The binder covers a surface of a bacterial nucleotidyltransferase family protein made up of an exposed β-strand edge, the short helix beside it, neighbouring loops and the N-terminal tail. It is a 69-residue minibinder whose third strand pairs with that edge, extending the target's sheet.

Target sequence: MAEYTRPAAWDDVKLLARYLDEAGVRWALIGGYAIAAHGFVRFSEAVDILVDPSTENAKRWIAALARLPDGATRELVGEEDVFEREGPYAIRVNDEFTIDVMPSACGHGWAELEPYVEERFIDGVRLRVLGLEGLLKTKEGMRDKDRADAAVLRAALDALRSAK

Starting binder: SLPFIFKENLIKAPDDFDFNNQKDIKKLAIKYAKKEGLEKELKEKDINVLMLIEDKDGKEILISQRFKK

The two are predicted to dock like this:
Amino acid sequence: MAEYTRPAAWDDVKLLARYLDEAGVRWALIGGYAIAAHGFVRFSEAVDILVDPSTENAKRWIAALARLPDGATRELVGEEDVFEREGPYAIRVNDEFTIDVMPSACGHGWAELEPYVEERFIDGVRLRVLGLEGLLKTKEGMRDKDRADAAVLRAALDALRSAK
Amino acid sequence: SLPFIFKENLIKAPDDFDFNNQKDIKKLAIKYAKKEGLEKELKEKDINVLMLIEDKDGKEILISQRFKK
């Protein structure tokens, strides 16, 4: 039996970002890696991405993710309306590392969150990352880790506003 | 259409199921594959399994799990 999925690393995030951008996917990094991309120490095993839920965009990210080593989205070809009907709240793609693909976070959808998408560069690779205000909206949950992340994000936003 | 997306293929996660635990996901996929007659293929071939799973809160998550030789 082949080995299963391992925790993600930054090289995986950069590879994923390249594939998504080459396919013209409307996406943003969210979750732990997005927080880390803003300069915080934050471990995350999975890469969380927010996507435009349209069938057209799903065709693009299904194709992009099929380029990953295990091709774990291949069987989603033909299911590109997955987020436009009564469908799952997330798609967990267990390739060599895990990608969680979501049409919304904490009740906030792509249309609401897209204005908060920023470009960041990690080792010369462009990342589409949800900005601090957008990320704070995704942390309105009551889990302990959500509250911890929200506190870090609020402190960062307060610091930026004071420096202006 | 893949067989794991149909309503009769909705899998209820066990109460103690951890969606972040690879062993839990693997065990569930193997149990489901046995029901679909795919256990031999999971163990011997490169295949991808789509599982529509209902979590403890009644929400649905689709898991795409690659099995490699």
């Amino acid at each position: 039996m082949a080995e299963y999925t391992r925790p993600a690393a930054w090289d995986d995030v950069k590879l994923l970002a390249r594939y998504l951008d080459e396919a013209g996917v409307r996406w943003a990094l969210i979750g732990g890696y997005a927080i880390a991309a803003h300069g915080f120490v934050r471990f995350s095993e999975a890469v969380d991405i927010l996507v435009d839920p349209s069938t057209e965009n799903a065709k693009r990210w299904i194709a992009a993710l099929a380029r990953l080593p295990d091709g774990a989205t291949r069987e989603l070809v033909g299911e590109e309306d997955v987020f436009e009907r009564e469908g799952p709240y997330a798609i967990r793609v267990n390739d060599e590392f895990t990608i969680d693909v979501m049409p919304s976070a904490c009740g906030h959808g792509w249309a609401e969150l897209e204005p908060y998408v920023e470009e960041r560069f990690i080792d010369g690779v462009r990342l589409r990352v949800l900005g601090l205000e957008g990320l704070l909206k995704t942390k309105e949950g009551m889990r302990d880790k959500d509250r911890a992340d929200a506190a870090v994000l609020r402190a960062a936003l307060d610091a930026l506003r004071s420096a202006k | 259409s893949l067989p794991f997306i149909f309503k009769e293929n909705l899998i209820k996660a066990p109460d103690d199921f951890d969606f972040n635990n690879q062993k839990d996901i693997k065990k569930l996929a193997i149990k489901y594959a046995k029901k679909e007659g795919l256990e031999k293929e999971l163990k011997e071939k490169d295949i991808n399994v789509l599982m529509l799973i209902e979590d403890k809160d009644g929400k649905e998550i689709l898991i795409s799990q690659r099995f490699k030789k």

All structures here are computed, and whether a change strengthens or weakens binding is a prediction that no experiment has checked. Each mutant is made from, and compared with, the best design so far, called the reference. Residues belong to the binder unless assigned to the target.

## Mutant 1

Lys23→Glu/Ser64→Leu/Gln65→Asp/Lys68→Asp comes out ahead of the starting design in the prediction and becomes the reference. On the third strand, Ser64 donated a hydrogen bond to the backbone of target Ala72. Leucine gives this up but lies against target Thr73, Leu76, Ile91 and Val93, keeping the backbone bonds to target Arg92 and Asn94. Covering that largely nonpolar patch is a plausible source of the gain, although no substitution is tested alone.

Glu23, in the first helix, makes a new hydrogen bond to target Tyr4, and Asp65 bonds to target Asn94 as glutamine did. Asp68 loses the lysine's salt bridges to target Asp70 and Glu96.

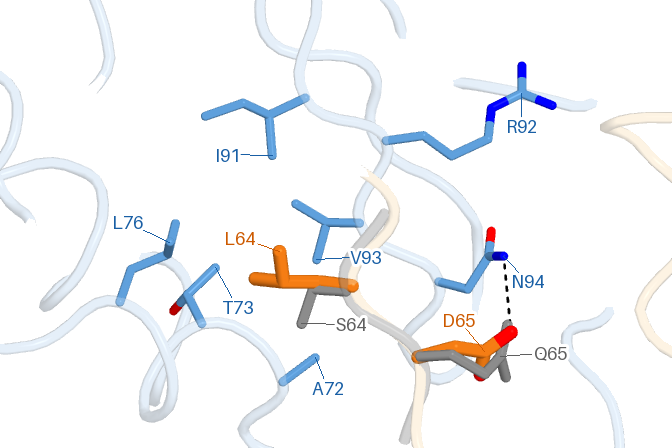
Ser64→Leu and Gln65→Asp near target Thr73, Leu76, Ile91, Val93 and Asn94, with old side chains gray, new ones orange and target residues blue. Only one of the repeated predictions is pictured each time, with dashes for its possible hydrogen bonds; a bond that most other predictions lack is treated as absent in the text.

## Mutant 2

Asn20→Ser/Lys26→Glu/Glu60→Pro/Leu64→Ile comes out far behind in the prediction. No reliable binding arrangement emerges, so its contacts are unknown. In the reference, Asn20 bonds to target Arg92, Lys26 forms a salt bridge with target Glu3, and Glu60 pairs its backbone with target Tyr89. Glu26 would face a like charge, proline lacks the amide hydrogen used in strand pairing, and isoleucine may fit the Leu64 patch differently.

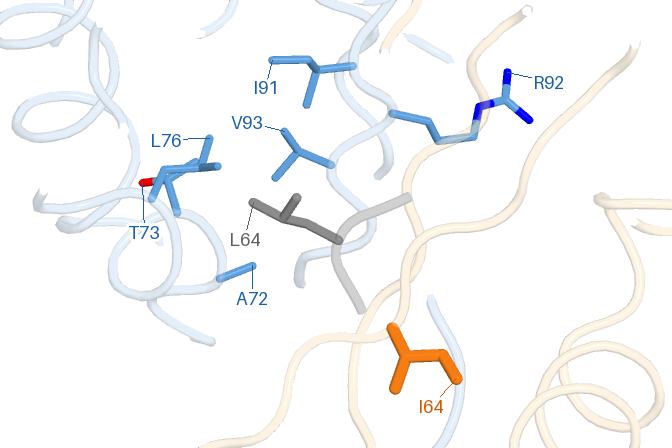
Leu64→Ile, overlaid on the reference pose, near target Thr73, Leu76, Ile91 and Val93.

## Mutant 3

The prediction puts Phe4→Lys/Asn48→Ser/Glu60→Pro/Asp65→Gln far behind, with no dependable placement on the target. Proline again may distort the pairing strand. Serine may be too short to keep the hydrogen bond from Asn48, on the second strand, to target Glu75. Gln65 is a weaker suspect, since it bonded to target Asn94 in the starting design, and Phe4 had no steady contact to lose.

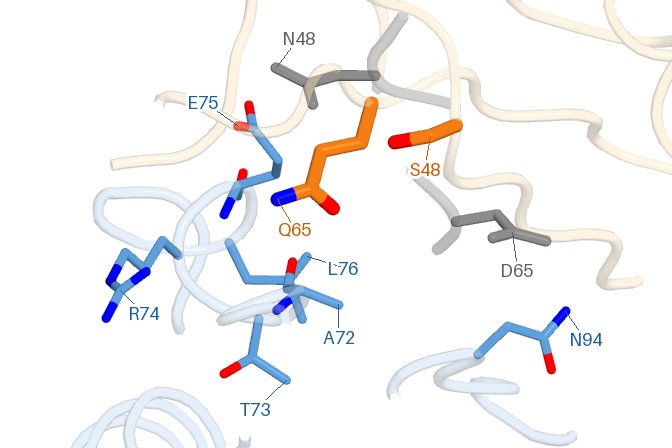
Asp65→Gln and Asn48→Ser, overlaid on the reference pose, near target Glu75 and Asn94.

## Mutant 4

Ile5→Val/Tyr32→Glu/Ile61→Lys also comes out far behind in the prediction, and its position is uncertain. Of the three sites, only Ile61 steadily touches the target, resting on its Tyr89. Lysine would replace a branched, strand-favouring side chain with a flexible charge near target Arg92. Losing the aromatic Tyr32 from the first helix might also affect the binder's fold.

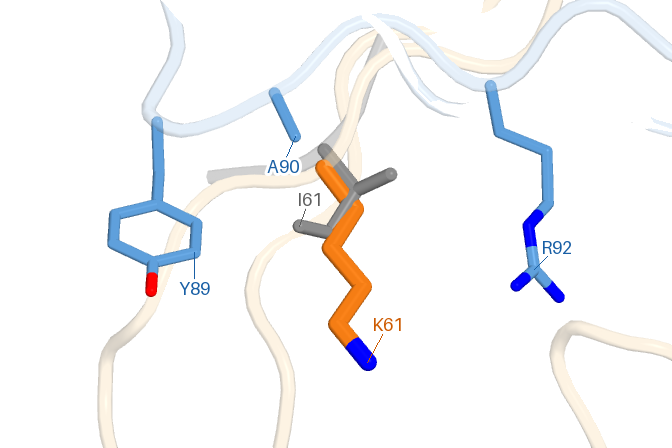
Ile61→Lys, overlaid on the reference pose, beside target Tyr89, Ala90 and Arg92.

## Mutant 5

With Ile5→Val/Phe19→Asn/Glu60→Lys, the design falls far behind in the prediction and no convincing complex forms. Loop residue Phe19 bonds to target Arg92, and Glu60 to target Tyr89, both through backbone atoms that the new residues retain. The contacts therefore do not explain this result.

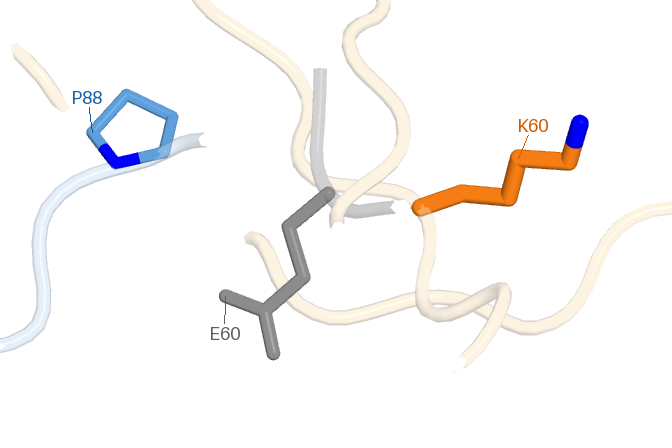
Glu60→Lys, overlaid on the reference pose, beside target Pro88.

## Mutant 6

Ile5→Val/Ile61→Lys/Asp68→Lys lands far behind in the prediction, again without a trustworthy pose. Neither Ile5 nor Asp68 holds the target steadily in the reference, which points to the loss of Ile61 against target Tyr89. However, Val5 is also shared with mutant 4, so these mutants cannot separate the two substitutions.

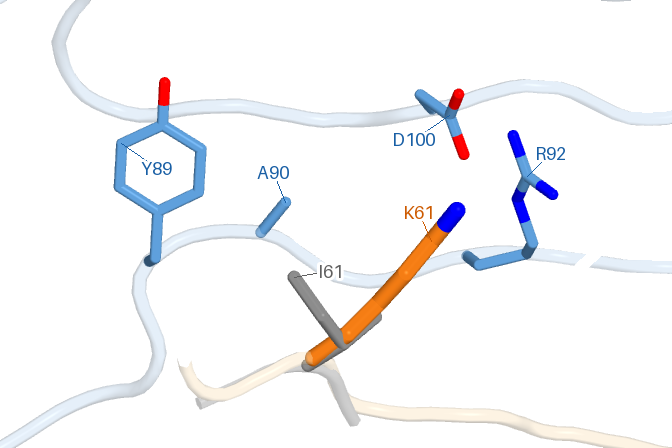
Ile61→Lys, overlaid on the reference pose, with target Tyr89, Ala90, Arg92 and Asp100.

## Mutant 7

Ile25→Leu/Lys26→Asn/Asn48→Leu comes out far behind in the prediction, its docking unresolved. Ile25 only grazes target Asn94, but the other sites make polar contacts. Neutral Asn26 cannot form the salt bridge with target Glu3, and Leu48 cannot hydrogen-bond to target Glu75. Leaving these carboxylates without partners could account for the setback.

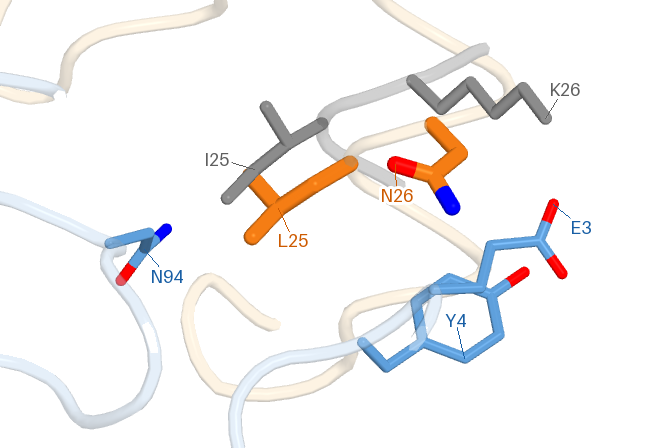
Ile25→Leu and Lys26→Asn, overlaid on the reference pose, near target Glu3, Tyr4 and Asn94.

## Mutant 8

For Lys26→Glu/Lys59→Val/Leu64→Ala, the prediction is far behind the reference and gives no clear binding mode. Alanine would leave much of the patch around target Leu76 and Val93 uncovered. Valine has less reach than Lys59, which lies against target Tyr89, and Glu26 again risks repulsion from target Glu3.

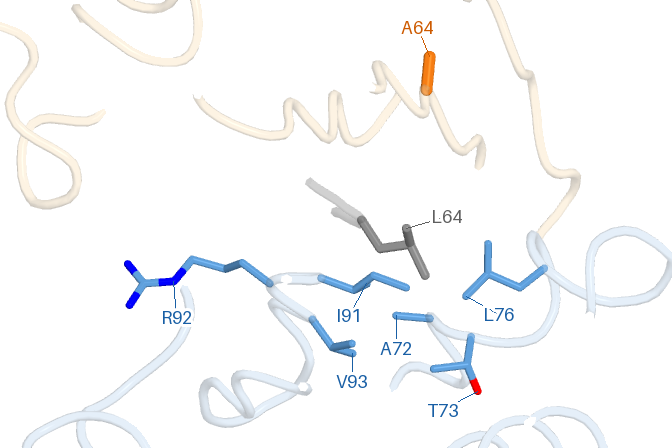
Leu64→Ala, overlaid on the reference pose, near target Thr73, Leu76, Ile91 and Val93.

## Mutant 9

Glu23→Ala/Leu50→Val/Glu60→Lys comes out far behind in the prediction, with no settled pose. Alanine removes the hydrogen bond from Glu23 to target Tyr4, and valine shortens a side chain that only brushes target Glu75 and Leu76. Lys60 should still permit backbone pairing, so the contacts offer little reason for so large a drop.

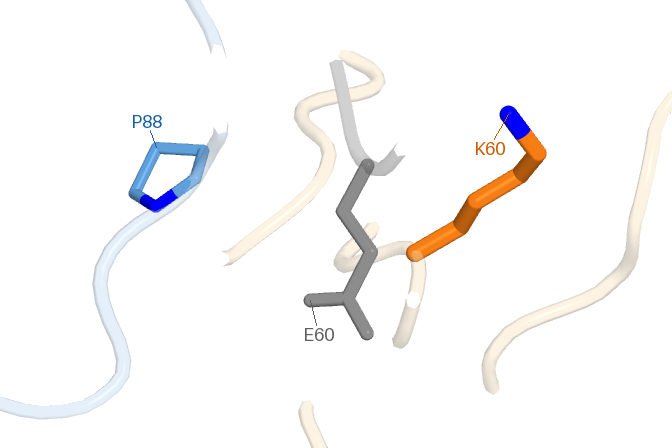
Glu60→Lys, overlaid on the reference pose, next to target Pro88.

## Mutant 10

The prediction leaves Gln22→Asn/Asn48→Asp/Ile61→Met/Leu64→Glu far behind and cannot place it with confidence. Glu64 would put a charge on the nonpolar patch, where shedding water is costly, and Asp48 would face the like charge of target Glu75. Asn22 may fall short of target Thr5, to which Gln22 hydrogen-bonds, while Met61 changes the shape presented to target Tyr89.

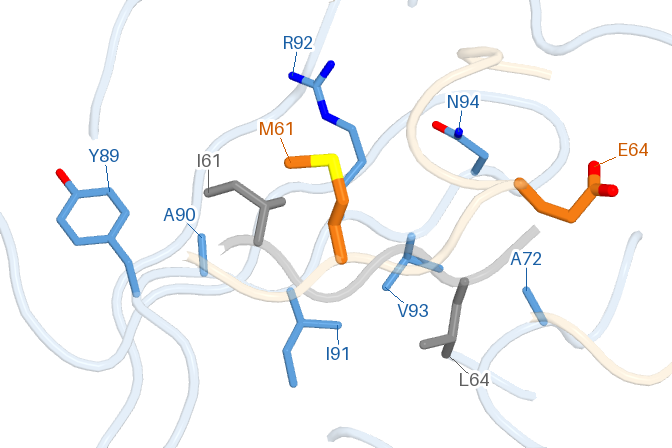
Leu64→Glu and Ile61→Met, overlaid on the reference pose, along target Tyr89 to Asn94 and near target Ala72.

## Mutant 11

Phe19→Pro/Gln22→Pro/Ile25→Val/Glu60→Pro comes out far behind in the prediction and lacks a credible pose. The prolines constrain the backbone where it meets target Arg92, Thr5 and Tyr89, respectively, and Pro22 also removes the glutamine's hydrogen-bonding amide. These seem likelier causes than trimming Ile25, which scarcely reaches target Asn94.

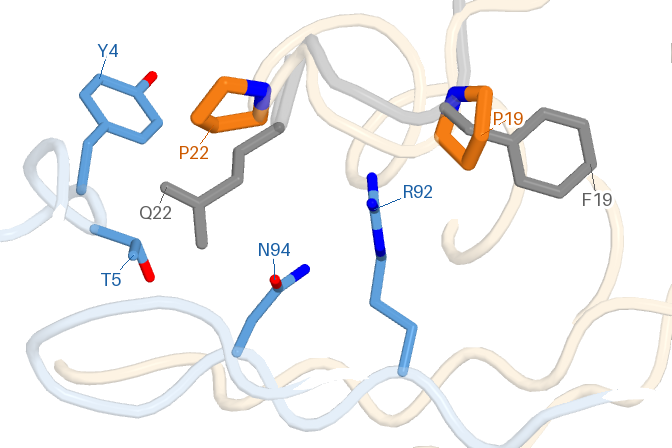
Gln22→Pro and Phe19→Pro, overlaid on the reference pose, near target Tyr4, Thr5, Arg92 and Asn94.

## Mutant 12

Ile5→Val/Phe19→Asn/Asp68→Lys comes out far ahead in the prediction and becomes the reference. Asn19 keeps the backbone bond to target Arg92 and adds one through its side chain, whose amide oxygen suits arginine's hydrogen-bond donors. Val5, on the first strand, now touches target Glu75. Elsewhere, Arg66 gains hydrogen bonds to target Thr5 and the backbone of target Asp95, while Ile63 loses contact with target Arg92.

Lys68 makes no steady contact, though removing a negative charge near the target's acidic loops may help. Val5 and Asn19 were both present in mutant 5, so their value apparently depends on the rest of the sequence. Val5 and Lys68 were both in mutant 6, which strengthens the suspicion against Lys61.

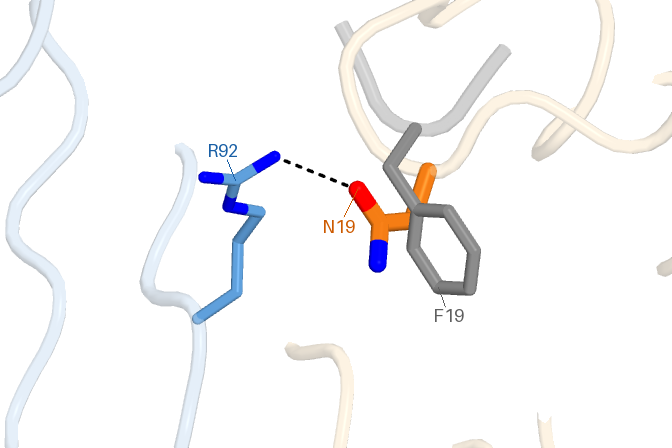
Phe19→Asn beside target Arg92.

## Mutant 13

Against the new reference, Phe4→Ile/Tyr32→Glu/Ile61→Lys comes out far behind in the prediction, with no reliable complex. Positions 4 and 32 have no steady target contact, and Ile61 now only skims target Pro88, Ala90 and Arg92. Lost packing alone is thus a thin explanation. Lysine may instead weaken the strand or repel target Arg92, and Glu32 remains a possible contributor.

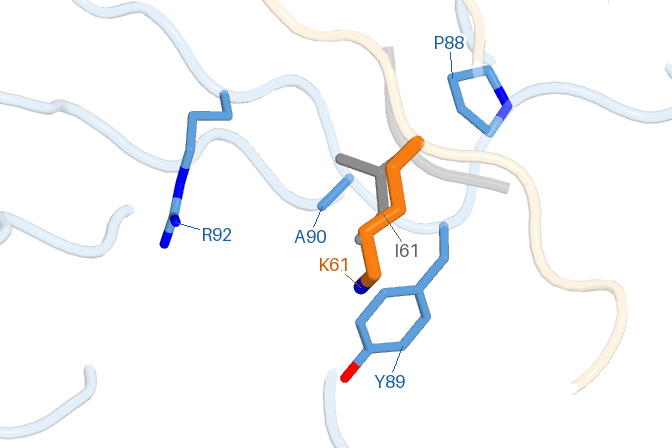
Ile61→Lys, overlaid on the reference pose, near target Pro88, Tyr89, Ala90 and Arg92.

## Mutant 14

Asn20→Gln/Leu50→Phe/Leu62→Lys trails far behind in the prediction, and its pose is doubtful. Leu62 sits in the middle of the paired strand, its backbone bonded to target Ala90 and Arg92 and its side chain against target Pro88 and Ile91. A charge probably suits those nonpolar neighbours poorly. Phe50 adds bulk near target Leu76, and the longer Gln20 may misalign the bond to target Arg92.

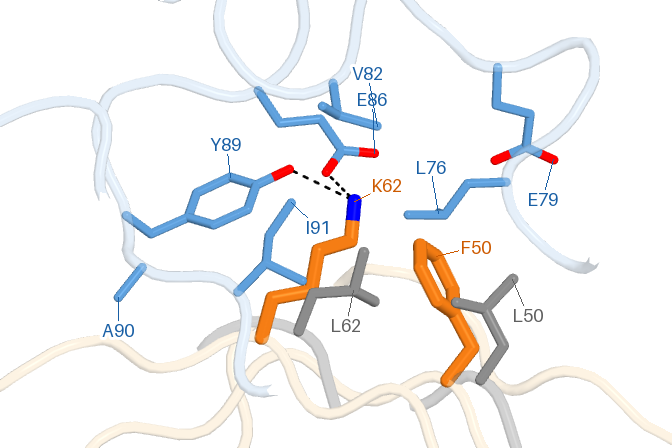
Leu62→Lys and Leu50→Phe near target Leu76, Glu79, Ala90 and Ile91.

## Mutant 15

The prediction places Lys59→Phe/Leu62→Phe/Leu64→Gln far behind, without a well-defined interface. Gln64 would bring a polar amide against target Leu76 and Val93. Phe62 remains nonpolar, but its rigid ring may not fit beside target Ile91. Phe59 could in principle stack on target Tyr89, where the lysine rests, but any benefit is hidden here.

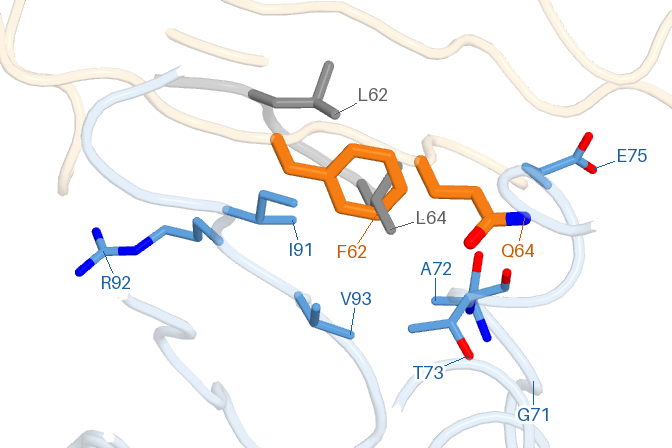
Leu64→Gln and Leu62→Phe, overlaid on the reference pose, near target Thr73, Glu75, Ile91 and Val93.

## Mutant 16

Gln22→Phe/Lys59→Tyr/Leu62→Lys/Phe67→Ile comes out far behind in the prediction, its placement again uncertain. Lys62 repeats the apparent mismatch with target Pro88 and Ile91. Phe22 cannot make the glutamine's hydrogen bonds to target Thr5, Ile67 removes a ring lying against target Tyr4, and Tyr59 alters the contact with target Tyr89. Any of these could contribute.

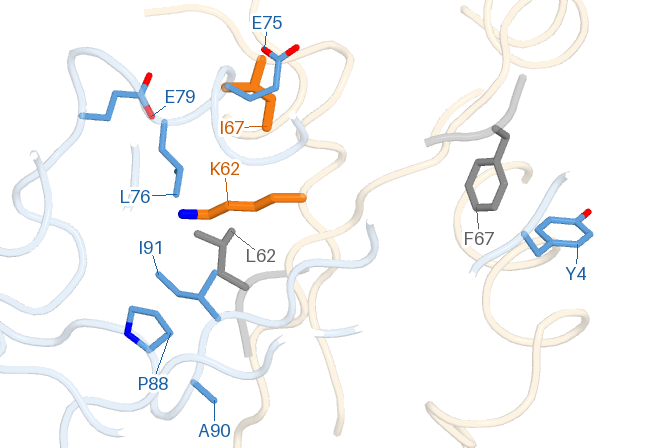
Leu62→Lys and Phe67→Ile, overlaid on the reference pose, with target Tyr4, Leu76, Pro88 and Ile91.

## Mutant 17

Phe4→Ile/Glu8→Gly/Glu60→Lys comes out ahead in the prediction and becomes the reference. Positions 4 and 8, on the first strand, make no steady target contact before or after. Lys60 touches target Pro88 and pairs with the backbone of target Tyr89, just as glutamate did, and Gln22 newly touches target Asn94.

A positive charge may be welcome near target Glu86, but no salt bridge appears, and the contacts do not clearly explain the gain. This design contains all the substitutions of mutant 5, which shows how strongly their predicted effect depends on context.

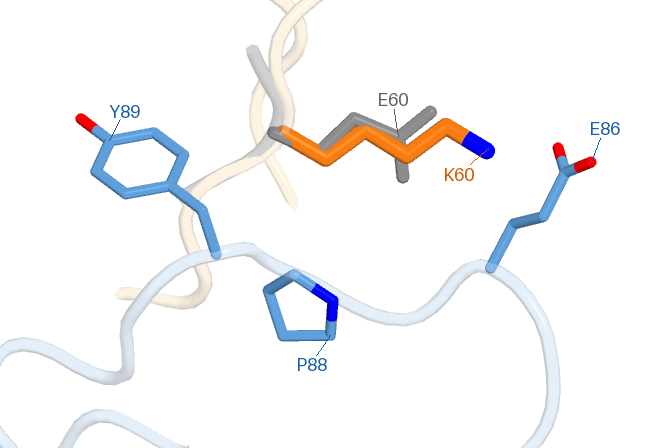
Glu60→Lys near target Glu86, Pro88 and Tyr89.

## The resulting design

Mutant 17 is the best overall, far ahead of the starting design in the prediction and with a confidently modelled interface. It carries Phe4→Ile/Ile5→Val/Glu8→Gly/Phe19→Asn/Lys23→Glu/Glu60→Lys/Ser64→Leu/Gln65→Asp, with position 68 back at its original lysine.

Final binder: SLPIVFKGNLIKAPDDFDNNNQEDIKKLAIKYAKKEGLEKELKEKDINVLMLIEDKDGKKILILDRFKK

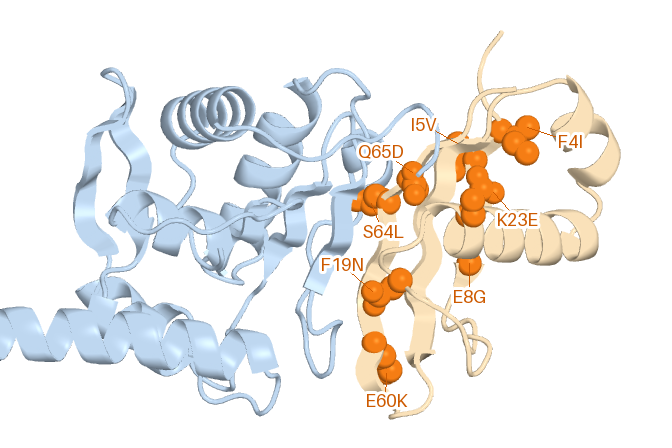
The whole final complex, with the target pale blue, the binder pale orange and side chains that differ from the start as orange spheres.

## What the target wants

The predictions favor a regular strand whose backbone at positions 60, 62 and 64 pairs with the target from Tyr89 to Asn94. Its side chains should be leucine at 62, against target Pro88 and Ile91, and leucine at 64, against target Thr73, Leu76 and Val93. Isoleucine at 61 and lysine at 59 lie against target Tyr89, while position 60 accepts glutamate or, in a suitable background, lysine.

Around this core, the predictions favor polar partners: Asn19 and Asn20 for target Arg92, Gln22 for target Thr5, Asn48 for target Glu75, and Asp65 or glutamine for target Asn94. In the final model, Arg66 and Lys7 add salt bridges to target Asp70 and Glu79, respectively.

The features to avoid are proline in the pairing strand, lysine at 61 or 62, small or polar residues at 64, and acidic residues at 26 or 48, opposite the target's glutamates. Each appeared only alongside other substitutions, so these are inferences about the combinations the predictions disfavor.